The target was a Planctomycete-type cytochrome c domain-containing protein from a Flavobacteriales bacterium: MRLFLFFTLSFLIIFSSCKKEEIPTPIKPSKVQETYQSIKNLLEINCINCHSASGSASFLDLTSYVSVKTYLDVNNSFIDRISSDDEFYRMPPSGDLSEEEKNRLIDWVNSGYLE

The starting binder was a 126-residue nanobody (VHH): QVQLVESGGGLVQPGGSLRLSCAASGFPPEILSRSVLGWFRQAPGQGLEAVAAIDWSFGDKYYADSVKGRFTISRDNSKNTLYLQMNSLRAEDTAVYYCAATPDPRGLGREFFQYWGQGTLVTVSS

Folding the sequences together gives this model.
Amino acid sequence: MRLFLFFTLSFLIIFSSCKKEEIPTPIKPSKVQETYQSIKNLLEINCINCHSASGSASFLDLTSYVSVKTYLDVNNSFIDRISSDDEFYRMPPSGDLSEEEKNRLIDWVNSGYLE
Amino acid sequence: QVQLVESGGGLVQPGGSLRLSCAASGFPPEILSRSVLGWFRQAPGQGLEAVAAIDWSFGDKYYADSVKGRFTISRDNSKNTLYLQMNSLRAEDTAVYYCAATPDPRGLGREFFQYWGQGTLVTVSS
Repeated sequence: MRLFLFFTLSFLIIFSSCKKEEIPTPIKPSKVQETYQSIKNLLEINCINCHSASGSASFLDLTSYVSVKTYLDVNNSFIDRISSDDEFYRMPPSGDLSEEEKNRLIDWVNSGYLE
Repeated sequence: QVQLVESGGGLVQPGGSLRLSCAASGFPPEILSRSVLGWFRQAPGQGLEAVAAIDWSFGDKYYADSVKGRFTISRDNSKNTLYLQMNSLRAEDTAVYYCAATPDPRGLGREFFQYWGQGTLVTVSS
């Protein structure tokens, strides 16, 4: 009976297989595209105390989209600076950005720093 | 002794161009490599205004909104010289231009710049 030989082969495959094929994982929502509006609070909390007209690093103004875009158009080091552990290079100097905050800023810049 | 010496100022008509130079000397090489050098200006009767700055080793450039698109900062590492190319000059660009440096790359405000040149006058007038 050919049916019993196929049943034994199927039993071996099932025994070596994982259960993960039973129900497909729900489609996750699309990753939210970061915009200046979506990351503005990160700049306000972490950067503009220094990077504003009244701050200690006022040469770089990060308080508006236009000024941030002007910096990003000319320079490509933003990601390197927020990701660095070098005390003389890193931003913020305190090193307080979380990995989630870094990743949101990196995604925004790499997506073209959209408004 | 760290010295900053500006040159290239003068009289120019509106819409004209000028190139300022700042010769830097007396920096230990390791201090210069992490320094920020920049240009400040002071118009008659006005306060000091930041114009442009550059990270010496990393090459990051910073511009005041009033000069973006018209001025270009650059440096030549082989000559330890900072430049400011000023194009499309306007009457409001009339000022004494100062070269300045800070050995602290975290500070980009005026109060962090420890070394200053004597200034060079730029007059934009018809």

The site combined a target loop running from Gly55 to Leu60, a largely helical stretch from Val66 to Arg81, and a second loop from Glu87 to Pro93. The starting nanobody could not be placed on the target with any confidence. All structures and binding effects here came from computation, and only experiments could confirm them.

Each trial was made from the best design so far, called the reference, and compared with it. Numbering is sequential along each chain and follows no antibody scheme.

## Trial 1: Gly107

For glycine 107 to asparagine, in the binder's CDR3, the model expected binding to rise. The nanobody now took up a defined pose, although Asn107 only grazed target Ser56. So light a touch hardly explains the gain, and replacing a flexible glycine may instead have steadied the loop. This variant became the reference.

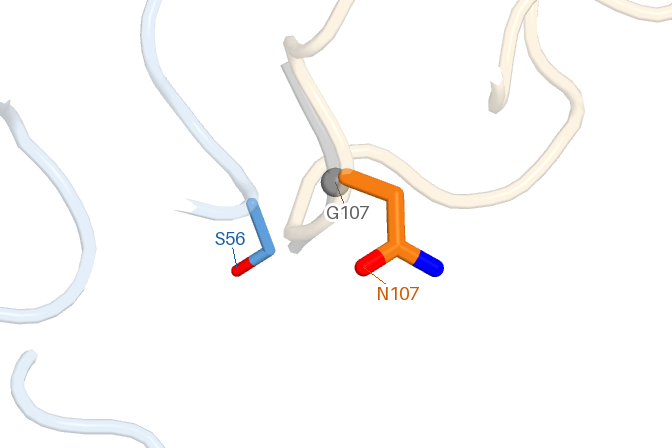
Glycine 107 to asparagine beside target Ser56, with the old residue in gray, the new one in orange and the target's residues in blue. Only one of the repeated predictions is pictured each time, with dashes for its possible hydrogen bonds; the discussion ignores those that don't recur across predictions.

## Trial 2: Gly109

Relative to the reference, glycine 109 to serine in CDR3 made the nanobody a far poorer predicted binder. Gly109 had formed a backbone-to-backbone hydrogen bond with target Ser56. The serine variant had no reliable pose, leaving no new contacts to explain the loss, and glycine stayed.

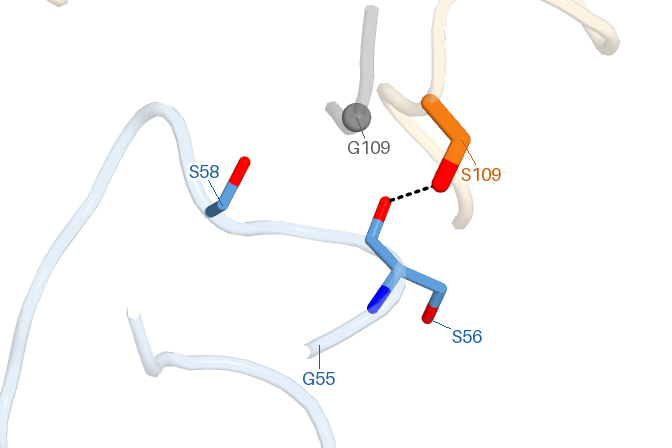
Glycine 109 to serine, with target Gly55, Ser56 and Ser58.

## Trial 3: Tyr62

The modelled interaction suffered badly with tyrosine 62 to valine, in CDR2. Tyr62 had rested against target Leu60 and Tyr71 and hydrogen-bonded to target Arg81. Valine is much shorter and has no hydroxyl, so it probably could do neither job. The variant lacked a dependable pose and was dropped.

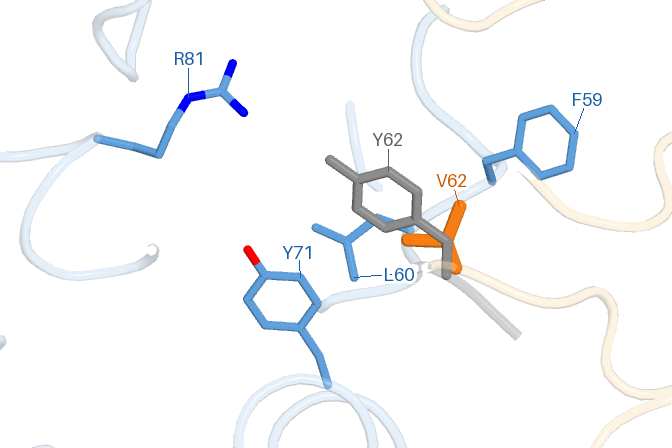
Tyrosine 62 to valine among target Phe59, Leu60, Tyr71 and Arg81.

## Trial 4: Asn107

With the reference as the baseline, asparagine 107 to arginine raised predicted affinity. Like asparagine, Arg107 only brushed target Ser56, so the contacts did not account for the difference. Its positive charge or an effect on loop shape may have mattered. Arg107 was carried forward.

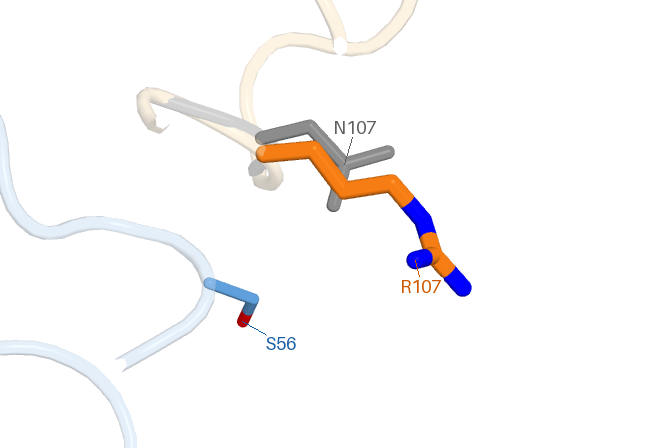
Asparagine 107 to arginine next to target Ser56.

## Trial 5: Phe112

For phenylalanine 112 to aspartate, in CDR3, binding was expected to fall sharply. The ring had lain against target Ser56, which aspartate scarcely reached. Binder Tyr63 also lost its contact with target Val74, and binder Leu108 its backbone hydrogen bond with target Phe59. This suggested that the large hydrophobic side chain supported the interface beyond its own contact. Phe112 was kept.

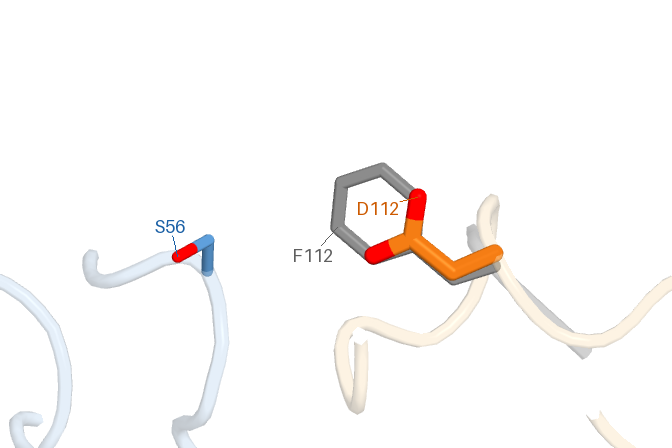
Phenylalanine 112 to aspartate, with target Ser56.

## Trial 6: Ala53

Alanine 53 to tyrosine, in CDR2, gave a much poorer predicted binder than the reference. The alanine methyl had sat against target Phe59, and with tyrosine no convincing pose emerged. Most likely there was no room for a large ring where the two proteins already met so closely. Ala53 stayed.

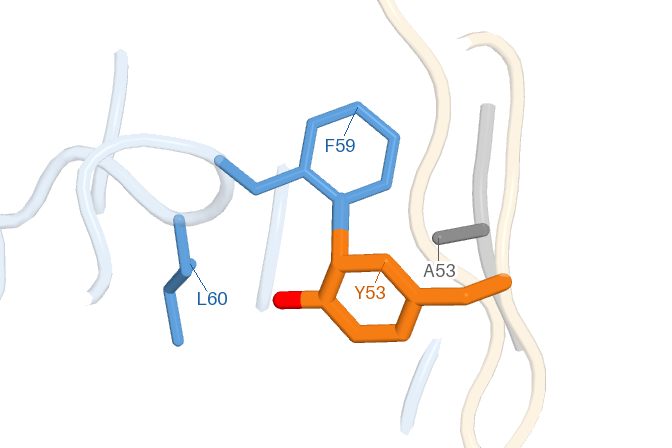
Alanine 53 to tyrosine near target Phe59 and Leu60.

## Trial 7: Gly109

The computed interaction benefited from glycine 109 to serine, made this time with Arg107 present. Ser109 kept the backbone-to-backbone hydrogen bond with target Ser56 and nestled against that residue. Its hydroxyl added hydrogen bonding to the target backbone along Gly55, Ser56, Ala57 and Ser58, and to the Ser58 side chain, while binder Tyr62 lost a contact with target Phe59.

A small hydroxyl group suits a loop with exposed backbone, yet the same substitution had fared very badly in trial 2. The backgrounds differed only at position 107, so the effect of serine apparently depended on that neighbor. Ser109 joined the reference.

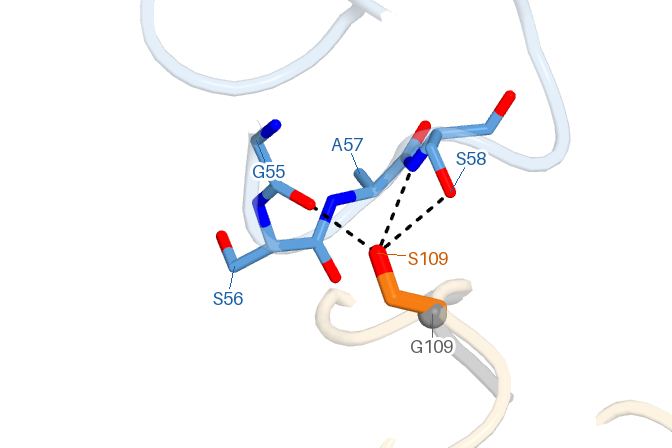
Glycine 109 to serine beside target Gly55, Ser56, Ala57 and Ser58.

## Trial 8: Phe58

Against the reference, phenylalanine 58 to leucine in CDR2 lowered predicted affinity. Both side chains touched target Tyr89, so any difference probably lay in the quality of the contact. A flat aromatic ring can offer a tyrosine more surface than leucine can. Phe58 was retained.

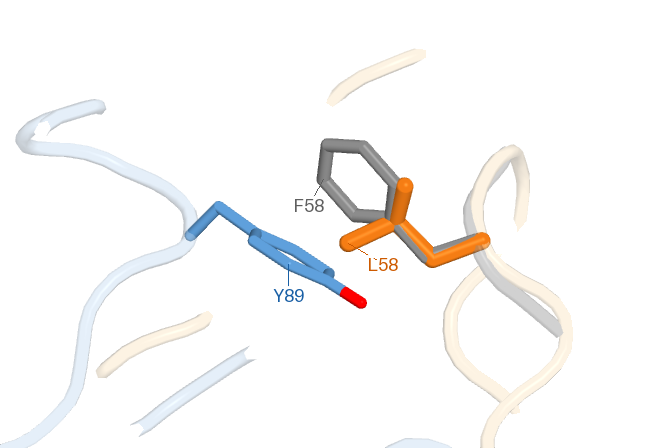
Phenylalanine 58 to leucine, with target Tyr89.

## Trial 9: Lys61, Arg106 and Leu108

For lysine 61 to leucine, arginine 106 to phenylalanine and leucine 108 to isoleucine together, the model expected binding to rise. In CDR2, Leu61 did what lysine had done, leaning on target Val74 and keeping a backbone hydrogen bond to target Asn75. In CDR3, Arg106 had touched target Phe88 and Pro93, and Phe106 reached Tyr89 and Met91 as well. Ile108 preserved the backbone hydrogen bonds with target Ser56 and Phe59 and the contact with Ala57, and added packing against Phe59.

Elsewhere, binder Tyr62 regained target Phe59 and binder Asp65 met target Ser67. Binder Arg34 and Pro105 came away from target Phe88, and binder Asp60 from target Asn75. Broader hydrophobic contact was a plausible reason for the gain, but no single substitution could be credited. All three were carried forward.

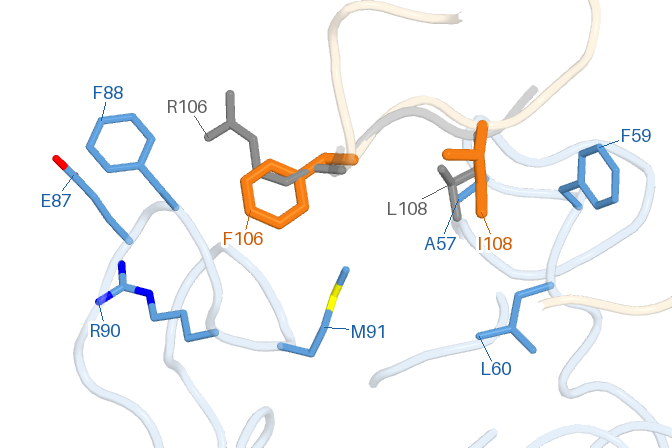
Arginine 106 to phenylalanine and leucine 108 to isoleucine, with target residues including Ala57, Phe59, Phe88 and Met91.

## Trial 10: Ile108

Relative to the reference, isoleucine 108 to tyrosine made the nanobody a poorer predicted binder. Tyr108 still lay against target Ala57 and Phe59 and also reached His51, but it kept only the backbone hydrogen bond with Ser56, losing that with Phe59. Binder Phe106 lost target Tyr89, while binder Arg34 recovered target Phe88. The larger ring seemed to gain surface at the expense of backbone pairing, and Ile108 stayed.

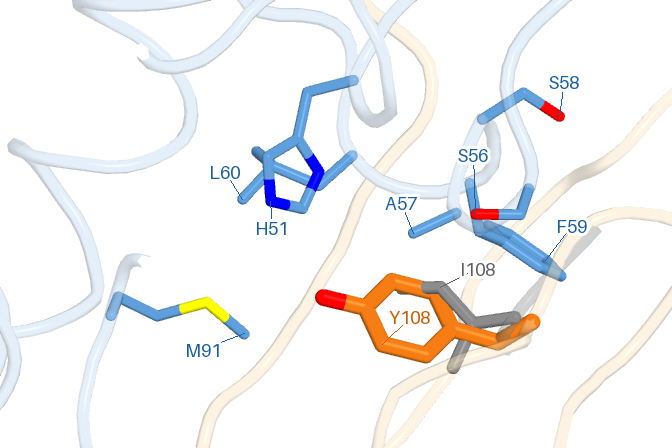
Isoleucine 108 to tyrosine, with target residues including His51, Ser56, Ala57 and Phe59.

## Trial 11: Ile108

The modelled interaction suffered heavily with isoleucine 108 to glutamate. The packing and backbone hydrogen bonds of isoleucine disappeared, Glu108 found no lasting partner, and the binder shifted on the target. Binder Phe106 lost target Phe88, Tyr89 and Pro93, and a new salt bridge from binder Asp55 to target Arg81 did not compensate. Burying a charge beside target Ala57 and Phe59 was probably too costly. The reference was unchanged.

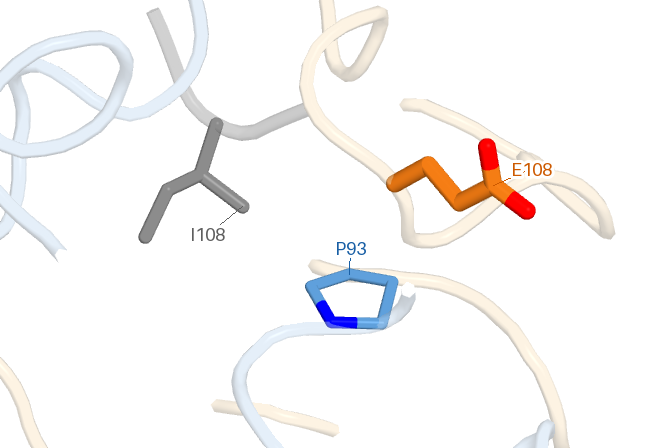
Isoleucine 108 to glutamate with target Pro93, the old binder laid onto the new pose.

## Trial 12: Asp60

With the reference as the baseline, aspartate 60 to phenylalanine in CDR2 greatly lowered predicted affinity. Asp60 had hydrogen-bonded to target Tyr71 and Ser77 and formed a salt bridge with target Arg81. A bulky nonpolar ring can supply none of those bonds, which was probably why the variant had no settled pose. It was discarded.

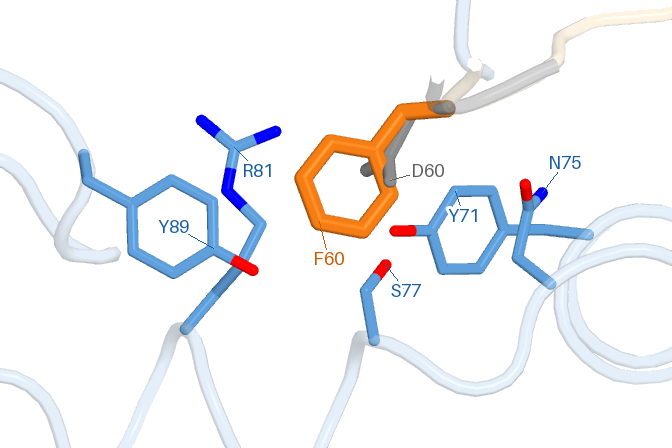
Aspartate 60 to phenylalanine, laid onto the earlier design's pose, with target Tyr71, Asn75, Ser77, Arg81 and Tyr89.

## Trial 13: Asp60

For aspartate 60 to lysine, binding was expected to fall steeply. The variant could not be reliably placed. In the reference pose, lysine would have brought a positive charge toward target Arg81, presumably turning the attraction of the salt bridge into repulsion. Asp60 stayed.

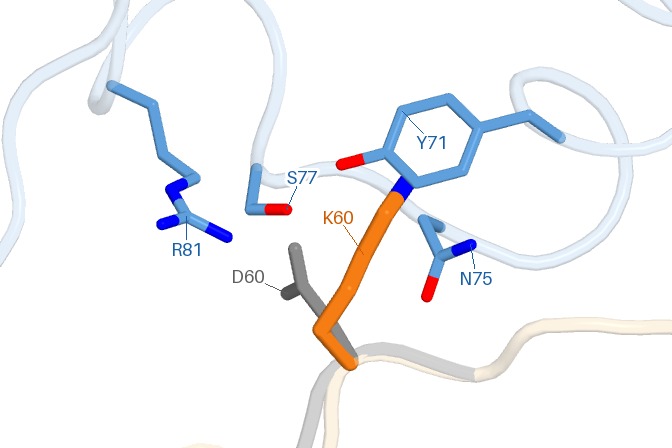
Aspartate 60 to lysine, overlaid on the earlier design's pose, with target Tyr71, Asn75, Ser77 and Arg81.

## Trial 14: Leu61

Leucine 61 to threonine produced a far poorer predicted binder than the reference. The backbone hydrogen bond to target Asn75 survived, but neither Thr61 nor binder Tyr63 touched target Val74. Binder Asp65 also lost its contact with target Ser67 and its hydrogen bond to Thr70, though binder Asp60 picked up target Asn75. The shorter side chain appeared to loosen this whole edge along the target helix, and leucine was kept.

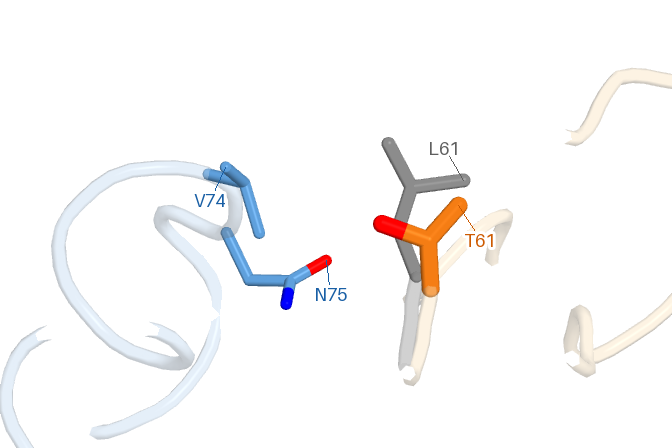
Leucine 61 to threonine beside target Val74 and Asn75.

## Trial 15: Arg107

The computed interaction suffered greatly with arginine 107 to serine. Both residues made only glancing contact with target Ser56, although binder Phe106 lost target Tyr89 in the variant. The contacts explained little of so large a drop, but arginine may have helped to position its neighbors in CDR3. Arg107 remained.

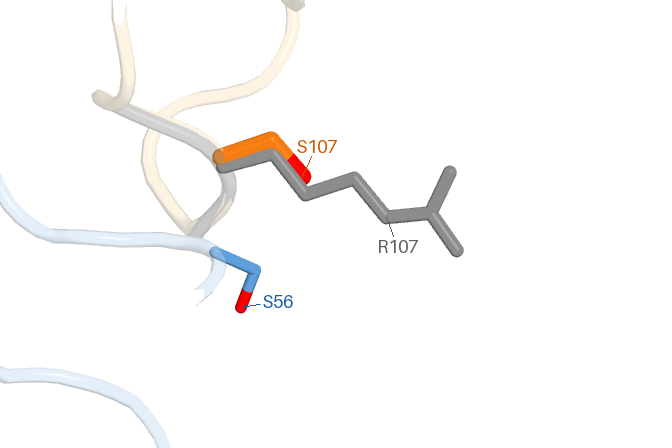
Arginine 107 to serine, with target Ser56.

## Trial 16: Leu61

Compared with the reference, leucine 61 to serine lowered predicted affinity. Ser61 held the backbone hydrogen bond to target Asn75 but lost Val74. Binder Asp65 left target Ser67 and binder Ile108 lost its backbone bond with target Phe59, while binder Arg34 gained target Phe88. Lost packing on Val74 was a likely cost for both serine and threonine, though size alone did not explain why serine did less harm. Leu61 stayed.

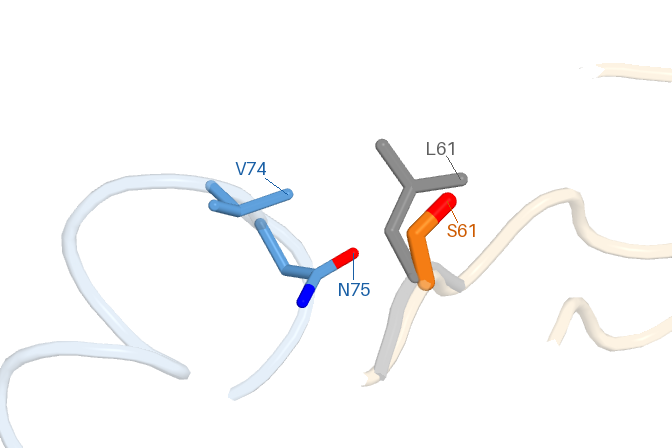
Leucine 61 to serine near target Val74 and Asn75.

## Trial 17: Asp60

For aspartate 60 to glutamine, the model expected a large fall in binding. No trustworthy pose was found. Glutamine can form hydrogen bonds, but it is longer than aspartate and cannot make a salt bridge with target Arg81. Together with phenylalanine and lysine, it pointed to a need for negative charge, short reach or both. The substitution was not kept.

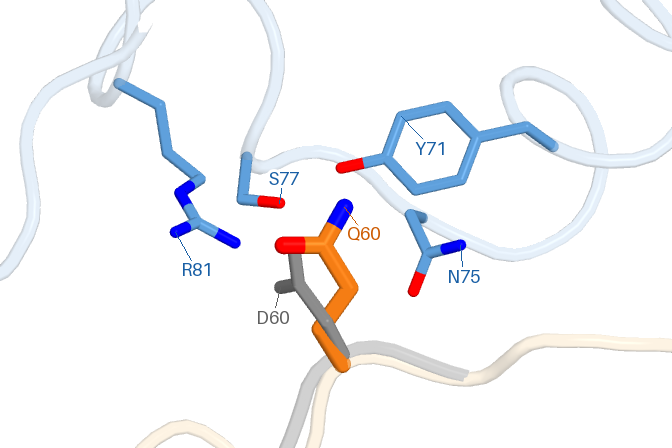
Aspartate 60 to glutamine, laid onto the earlier design's pose, with target Tyr71, Asn75, Ser77 and Arg81.

## The resulting design

The best design overall came from trial 9, and differed from the start by Leu61, Phe106, Arg107, Ile108 and Ser109. It had a confidently modelled interface and was predicted to bind far better than the starting nanobody.

Its sequence was: QVQLVESGGGLVQPGGSLRLSCAASGFPPEILSRSVLGWFRQAPGQGLEAVAAIDWSFGDLYYADSVKGRFTISRDNSKNTLYLQMNSLRAEDTAVYYCAATPDPFRISREFFQYWGQGTLVTVSS

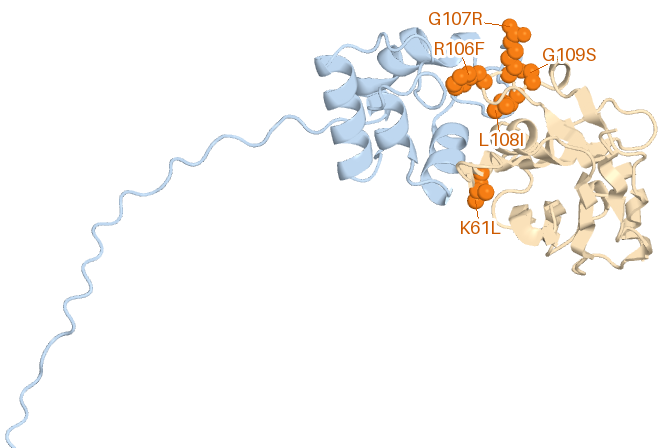
The whole final complex, with the target in pale blue, the binder in pale orange and the side chains that differ from the start as orange spheres.

## What the predictions favored

Against the target's helical stretch, the predictions favored a short acidic side chain at binder position 60, where aspartate engaged target Tyr71, Ser77 and Arg81. Beside it, they preferred Tyr62 for both packing and hydrogen bonding, and a side chain at 61 long enough to reach target Val74. The binder's framework residues Tyr63, Asp65 and Lys68 extended this edge, with Lys68 forming a salt bridge to target Asp73, though none was varied.

Around target Phe59, the favored binder kept a small Ala53 and an aliphatic Ile108, with its Phe40, Ala50, Tyr62 and Phe113 completing the hydrophobic surroundings. CDR3 paired its backbone with that target loop, supported by Phe112 and the Ser109 hydroxyl. Serine helped only once Arg107 was present, and that arginine mattered despite hardly touching the target. At the other target loop, the best design set aromatic Phe58 and Phe106 against Tyr89 and its neighbors, although Phe106 was never tested alone.

The predictions argued against bulk at binder position 53, a negative charge or large ring at 108, and short polar residues at 61. They also disfavored giving up the aromatic rings at 58, 62 and 112, the arginine at 107 or the aspartate at 60.